The target is a SpoVT-AbrB domain-containing protein from Bacillales.

Target sequence: MQSVYKCKNFTKTGKVLLPSPWRKKFDLLPGRLADLEFEDEDKKILIRKADPKSTENKRLVSDNGSIHIPMELRNLLDLKDQEEYCLFIDEQAKQFILQIMPGKTG

Starting nanobody, numbered sequentially along the chain: EVQLVESGGGVVQPGGSLRLSCAASGFTFSLFDLYWYRQAAGIERELIASIDTDGYTEYVDSVKGRFTISRDNSENTMYLQMNSLRAEDTGLYYCTALDLLRYRLGLPPKFYWGQGTLVTVSS

Folding the sequences together gives this model.
């Protein structure tokens, strides 16, 4: 079961803060590696403990618990200026889900 | 075919410096995220530094402030400048490149690996 943690604008740095209670539960402590997996169907990024054998992008959890979303993954999400993302908590799969919330129609 | 060839490894005393190079061919270098991994004896490979396509860098705490990753897209080469080397930096150093563009073709991303270059820090 997924729950929404927070929605906010992307900064130019592309960093996303992982909330502390679940960050610890998912073994995403500072200095640990995360896998960032793009899911095209829903245009979202899954963030979970890195599997050394996976082919997904590897990112470090920073000292303050944030993670950098690489430029190419932000491009795949089709991020435009001032769009918001929402971070979801998926406790069953032990992962965060980053999803762009379309705020407008063309 | 994708190739990554590391060079610059060697034997150095503690406190010394080495510069590793990774020459790449067979892909559009500027479009790939790049990483340095190292493997000490009896330990799994560990990521130590990364640099993405727009130059954003990350370092594990154990090398931050001592190592500098860089890329030269015009020469298809990535570098790792290693300063203030310590005995625990000894290991086999691998460069890697990640093809995230495969997502645009409906394919999973793929890591390409070099063969590694050995760094030994001993007095």

All structures and outcomes here are computed, so each verdict reflects a predicted interface score and not a measured affinity.

## Variant 1

Problem: In the binder's CDR3, Tyr103 lies against target Phe38, Leu73 and Leu76 and hydrogen-bonds to Glu56 and the Phe38 backbone. Binder Phe111 rests on target Thr55 and Lys58. What do Tyr103→Phe and Phe111→Tyr do together?

Solution: The pair scores below the start, which remains the working design. No reliable pose emerges. Losing the hydrogen-bonding hydroxyl of Tyr103 is a plausible cause, but the two edits cannot be separated.

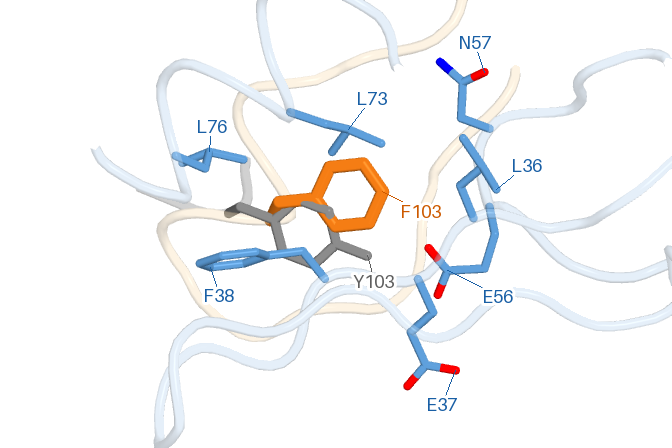
Tyr103→Phe, laid onto the earlier design's pose, with the old side chain gray, the new one orange and target residues including Phe38, Glu56 and Leu76 blue. In every panel, a dashed line is a polar contact in that particular model; the discussion ignores those that don't recur across predictions.

## Variant 2

Problem: In CDR2, Asp54 grazes target Met71 and Arg74, while Glu58 touches target Leu60 and hydrogen-bonds to its backbone. How does Asp54→Leu with Glu58→Leu fare?

Solution: Predicted binding is weaker, and the binder's placement is uncertain. A leucine side chain cannot keep the bond to the target backbone, which may matter, though either edit could be responsible.

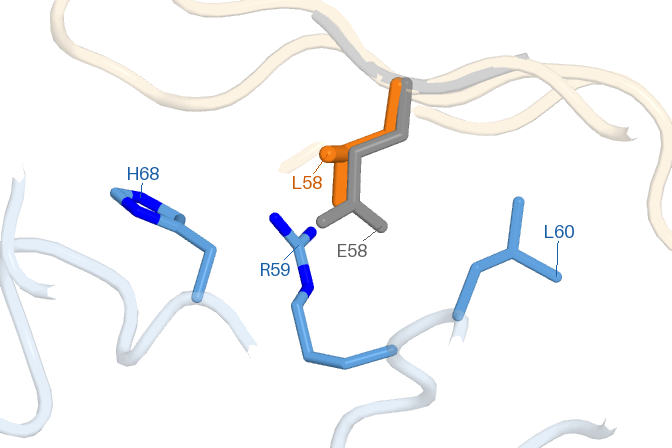
Glu58→Leu, overlaid on the earlier pose beside target Arg59, Leu60 and His68.

## Variant 3

Problem: Glu58→Gln removes the charge from the binder residue that meets target Leu60, while keeping its length. Does that matter?

Solution: The edit is predicted to be beneficial and enters the working design. Gln58 keeps both the packing and the backbone hydrogen bond at target Leu60. An amide can donate as well as accept hydrogen bonds, which may suit this strand, but the unchanged contacts do not explain the gain.

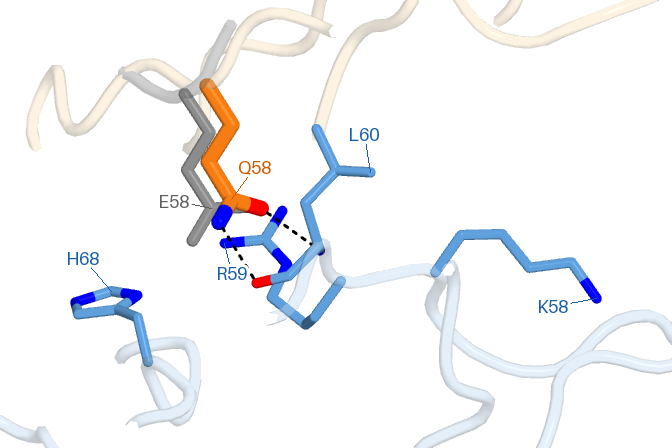
Glu58→Gln with target Lys58, Arg59, Leu60 and His68.

## Variant 4

Problem: Pro109 in CDR3 sits against target Glu56, and its backbone hydrogen-bonds to target Thr55. What follows from Pro109→Tyr?

Solution: The variant scores far below the working design and cannot be placed with confidence. Proline's ring probably shapes CDR3 to meet this target loop, whereas tyrosine adds bulk and frees the backbone.

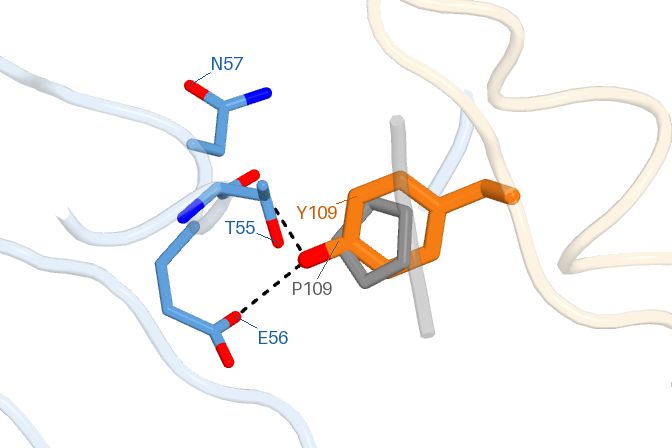
Pro109→Tyr beside target Thr55, Glu56 and Asn57.

## Variant 5

Problem: Asp33 in CDR1 makes a hydrogen bond to target Asn57 and a salt bridge with target Arg59. How does Asp33→Pro compare?

Solution: Predicted binding is stronger, so the edit is carried forward. Pro33 rests on target Glu72, to which binder Thr53 gains backbone and side-chain hydrogen bonds. There are costs: binder Asp52 comes near the like-charged Glu72, and binder Tyr35, Asp54 and Leu101 lose contacts with target Lys58, Arg74 and Glu72, respectively. The new fit against the target helix appears to outweigh them.

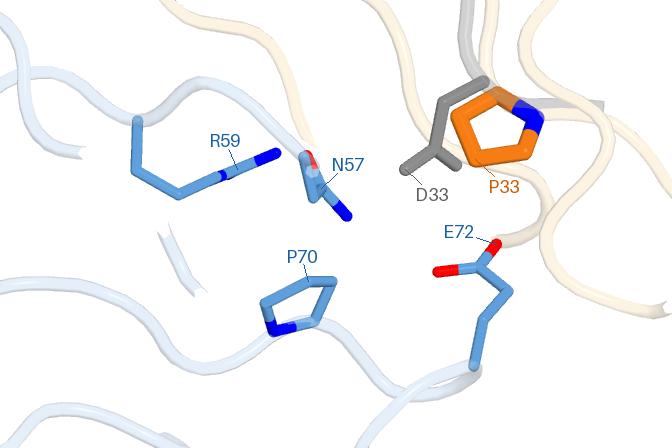
Asp33→Pro among target Asn57, Arg59, Pro70 and Glu72.

## Variant 6

Problem: Binder Gln58 now hydrogen-bonds to target Arg59 as well as to the backbone of Leu60, against which it also lies. What is the effect of Gln58→Leu?

Solution: It is predicted to be strongly deleterious, with no dependable pose. Hydrophobic contact apparently cannot replace the amide's hydrogen bonds.

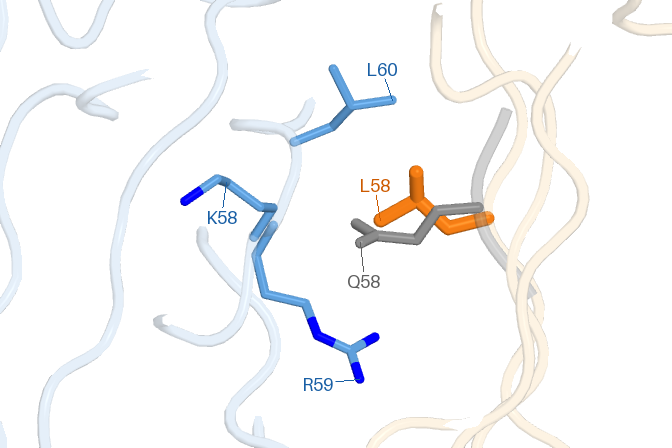
Gln58→Leu against target Lys58, Arg59 and Leu60.

## Variant 7

Problem: Binder Gln58 engages target Arg59 and Leu60, and binder Tyr103 engages target Phe38, Glu56 and Leu76. What happens with Gln58→Val and Tyr103→Val?

Solution: This variant is far inferior by the score, and its contacts are unresolved. Valine is short and nonpolar, so both sites probably lose reach and hydrogen bonds. Each edit's share is unknown.

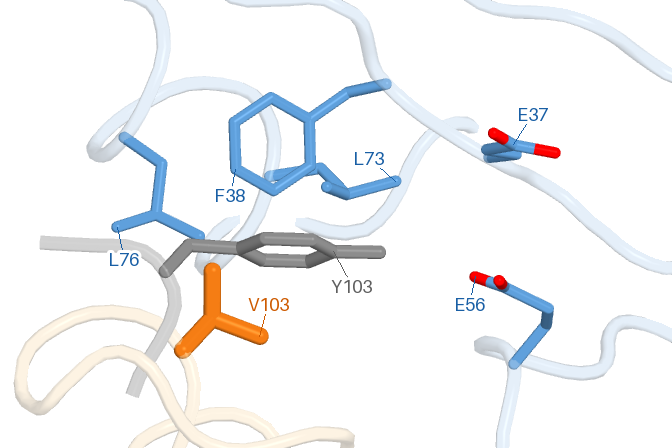
Tyr103→Val near target Phe38, Glu56, Leu73 and Leu76.

## Variant 8

Problem: Tyr56 in CDR2 leans on target Lys15 and His68. Where does Tyr56→Asn rank?

Solution: It scores far below the working design. No trustworthy pose results, but a small amide presumably cannot cover the strand surface as an aromatic ring does.

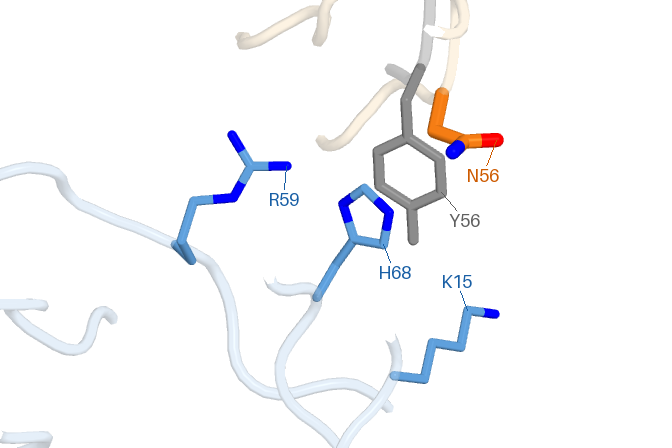
Tyr56→Asn with target Lys15, Arg59 and His68.

## Variant 9

Problem: Tyr35 in CDR1 hydrogen-bonds to target Asn57 and the backbone of target Lys58. Tyr35→Phe removes its hydroxyl. What is the result?

Solution: The edit is predicted to be neutral and is not kept. Phe35 only brushes those residues, and binder Gln58 loses its hydrogen bond to target Arg59. The hydroxyl's bonds seem to add little, perhaps because water serves the same partners about as well.

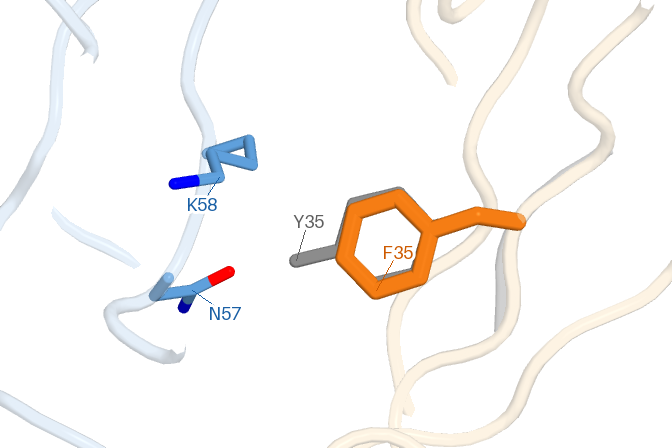
Tyr35→Phe beside target Asn57 and Lys58.

## Variant 10

Problem: Tyr35→Ala removes the whole ring that reaches target Asn57 and Lys58. It comes with Lys110→Glu, a charge reversal at a CDR3 residue that skims target Thr55. How does the pair do?

Solution: It is superior by the score, and both edits join the working design. Ala35 has no consistent target contact, and Glu110 still only skims Thr55. Binder Gln58 trades its hydrogen bond to target Arg59 and its packing on Leu60 for a bond to the target Lys58 backbone and packing on Arg59. Binder Asp61 also loses its closeness to the like-charged target Asp63. The binder may settle more comfortably along the strand, but neither edit can be credited alone.

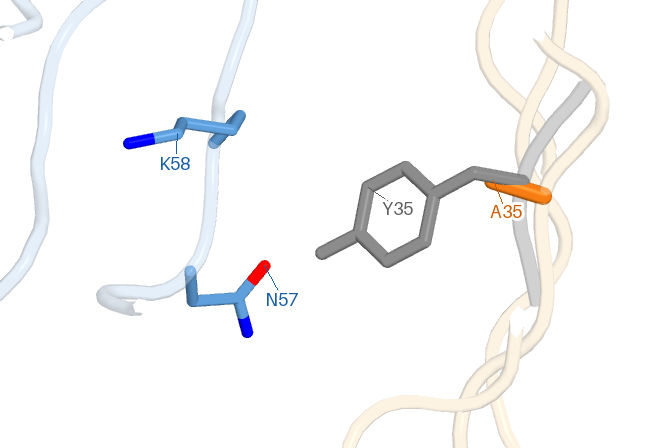
Tyr35→Ala beside target Asn57 and Lys58.

## Variant 11

Problem: Binder Tyr56 now rests on target His68, and Arg104 in CDR3 on target Leu76. What comes of Tyr56→Arg with Arg104→Asn?

Solution: Predicted binding is much weaker, and no clear pose is found. Losing the ring at binder position 56 would fit variant 8, though shortening Arg104 may also cost contact with the helix.

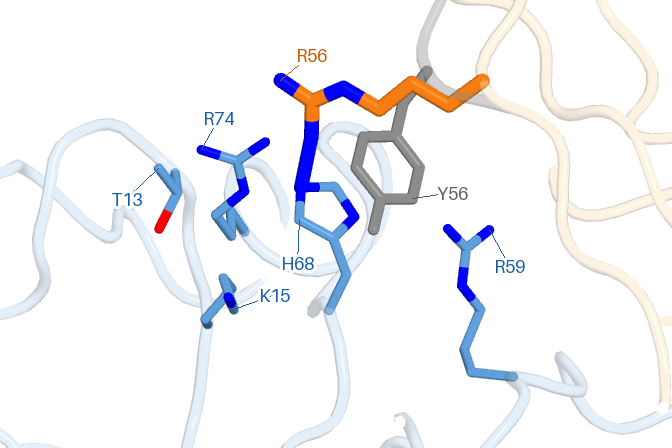
Tyr56→Arg amid target Lys15, Arg59, His68 and Arg74.

## Variant 12

Problem: Asp52 in CDR2 forms a salt bridge with target Arg59 but lies near the negative target Glu72. How does Asp52→Phe score?

Solution: It falls far below the working design, without a reliable pose. Any relief from repulsion is probably outweighed by the lost salt bridge, or by crowding a large ring into a polar site.

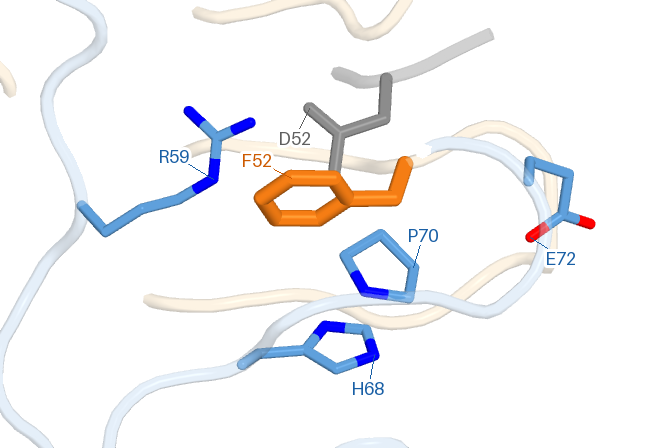
Asp52→Phe with target Arg59, His68, Pro70 and Glu72.

## Variant 13

Problem: Binder Gln58 lies along target Arg59 and bonds to the backbone of target Lys58 and Leu60. Its CDR2 neighbour Tyr59 hardly reaches that Leu60. What do Gln58→Leu and Tyr59→Trp do?

Solution: Together they are predicted to be strongly deleterious. Leu58 touches target Arg59 and Leu60 but makes neither hydrogen bond. Trp59 stays peripheral, and binder Val60 loses its contact with target Leu60. Variant 6 points to the leucine as the likelier cause, without clearing the tryptophan.

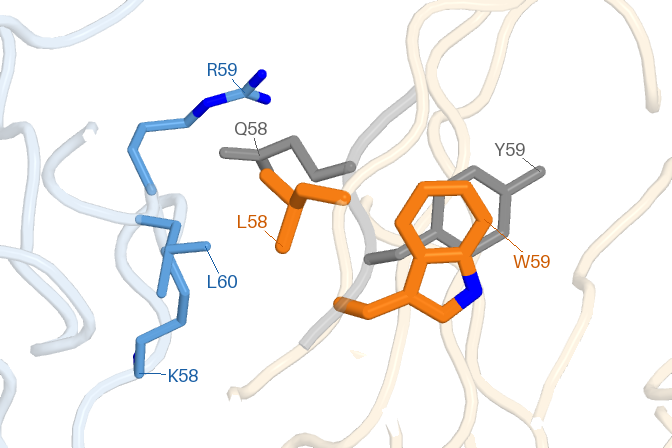
Gln58→Leu and Tyr59→Trp along target Lys58, Arg59 and Leu60.

## Variant 14

Problem: Gln58→Glu returns the starting residue to the binder position that now bonds to the backbone of target Lys58 and Leu60. What does it do in this setting?

Solution: The score is about level, so Gln58 stays. Glu58 contacts target Arg59 and Leu60, keeps the Leu60 backbone bond and forms a salt bridge with Arg59, which may offset the lost bond to Lys58. Compared with variant 3, this suggests that a residue's value depends on the edits around it.

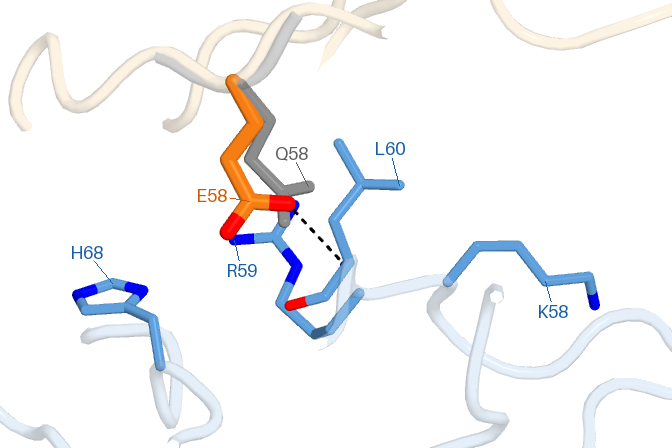
Gln58→Glu with target Lys58, Arg59, Leu60 and His68.

## Variant 15

Problem: Pro108 in CDR3 makes only glancing contact with target Thr55. What is expected of Pro108→His?

Solution: Predicted binding is essentially unchanged, and the working design keeps its proline. His108 adds a hydrogen bond to target Glu56, but such a bond at the edge of an interface may be worth little.

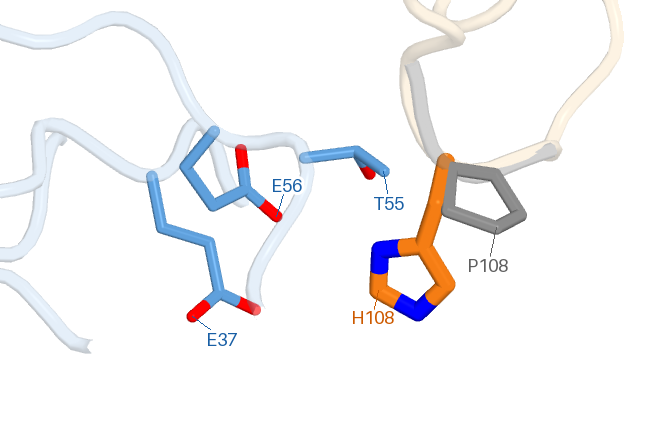
Pro108→His near target Glu37, Thr55 and Glu56.

## Variant 16

Problem: Tyr56→Glu puts an acid where the binder's ring meets target His68, near target Lys15 and Arg59. How does it fare?

Solution: It is far inferior by the score, and its placement is uncertain. With amide, basic and acidic replacements all in low-scoring variants, aromatic packing seems to count for more here than charge.

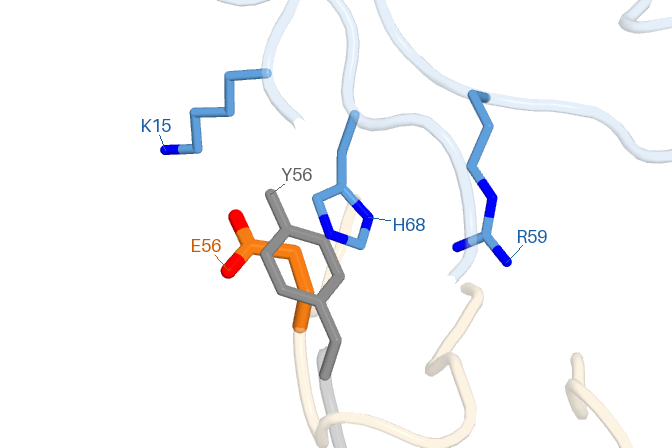
Tyr56→Glu with target Lys15, Arg59 and His68.

## Variant 17

Problem: Binder Tyr59 lies at the fringe of target Leu60. What difference does Tyr59→Leu make?

Solution: The edit is predicted to be neutral and is left out. Leu59 is just as marginal a contact, suggesting that this side chain carries little of the interface.

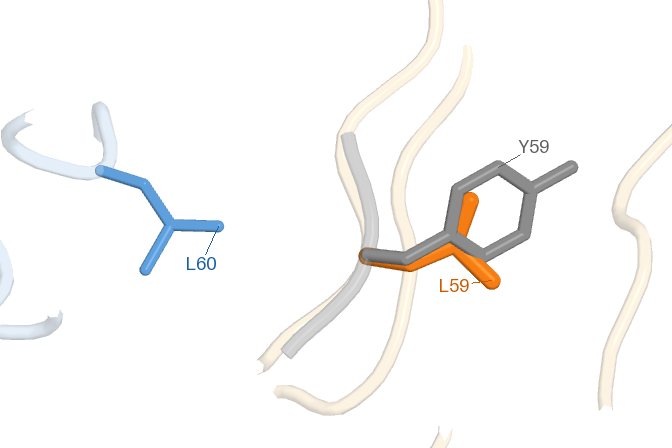
Tyr59→Leu next to target Leu60.

## Variant 18

Problem: Gln58→Asp places a shorter, acidic side chain where the binder bonds to the backbone of target Lys58 and Leu60. Where does it rank?

Solution: It scores below the working design. Asp58 touches target Leu60 but makes neither backbone bond. Elsewhere, binder Asp52 gains a hydrogen bond to target His68, and binder Asp54 a salt bridge with target Arg74. Since glutamate is tolerated in the same setting, short reach is a likelier problem than charge.

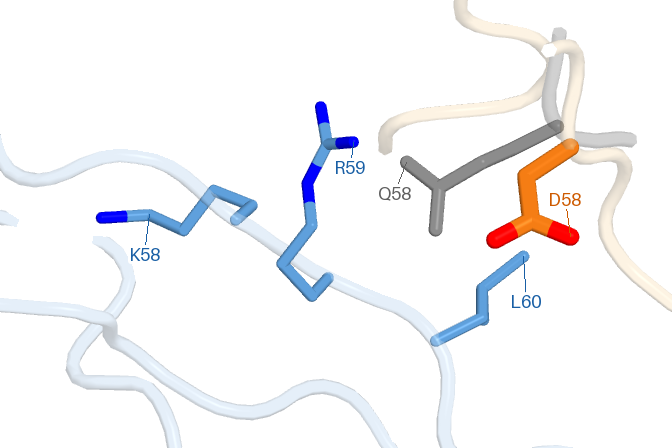
Gln58→Asp against target Lys58, Arg59 and Leu60.

## What the predictions favor

The best design in the series is variant 10, carrying Asp33→Pro, Tyr35→Ala, Glu58→Gln and Lys110→Glu. It scores far above the start, and its interface is predicted with moderate confidence.

Its sequence: EVQLVESGGGVVQPGGSLRLSCAASGFTFSLFPLAWYRQAAGIERELIASIDTDGYTQYVDSVKGRFTISRDNSENTMYLQMNSLRAEDTGLYYCTALDLLRYRLGLPPEFYWGQGTLVTVSS

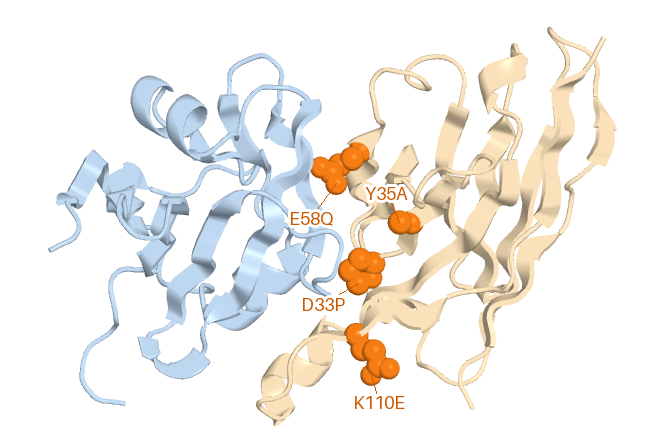
The whole final complex, with the target pale blue, the binder pale orange and the side chains that differ from the start as orange spheres.

Along the target strand from Lys58 to Leu60, the predictions favor a long, polar side chain at binder position 58 that reaches the backbone: glutamine, or glutamate in the final setting. Nearby, they favor the aromatic binder Tyr56 on target His68 and the small, acidic binder Asp52 beside target Arg59.

At the target helix, binder Pro33 and Thr53 meet Glu72, while binder Leu100, Tyr103 and Arg104 cover Leu73 and Leu76. Tyr103 also hydrogen-bonds to target Phe38 and Glu56 and looks worth keeping, although it is edited only in pairs. Against the target loop at Thr55 and Glu56, binder Pro109 is much preferred to tyrosine.

Binder positions 35, 59, 108 and 110 tolerate change, and alanine at 35 is favored together with glutamate at 110. The predictions argue against a hydrophobic or short residue at binder position 58, loss of the ring at 56, and a bulky aromatic at 52 or 109.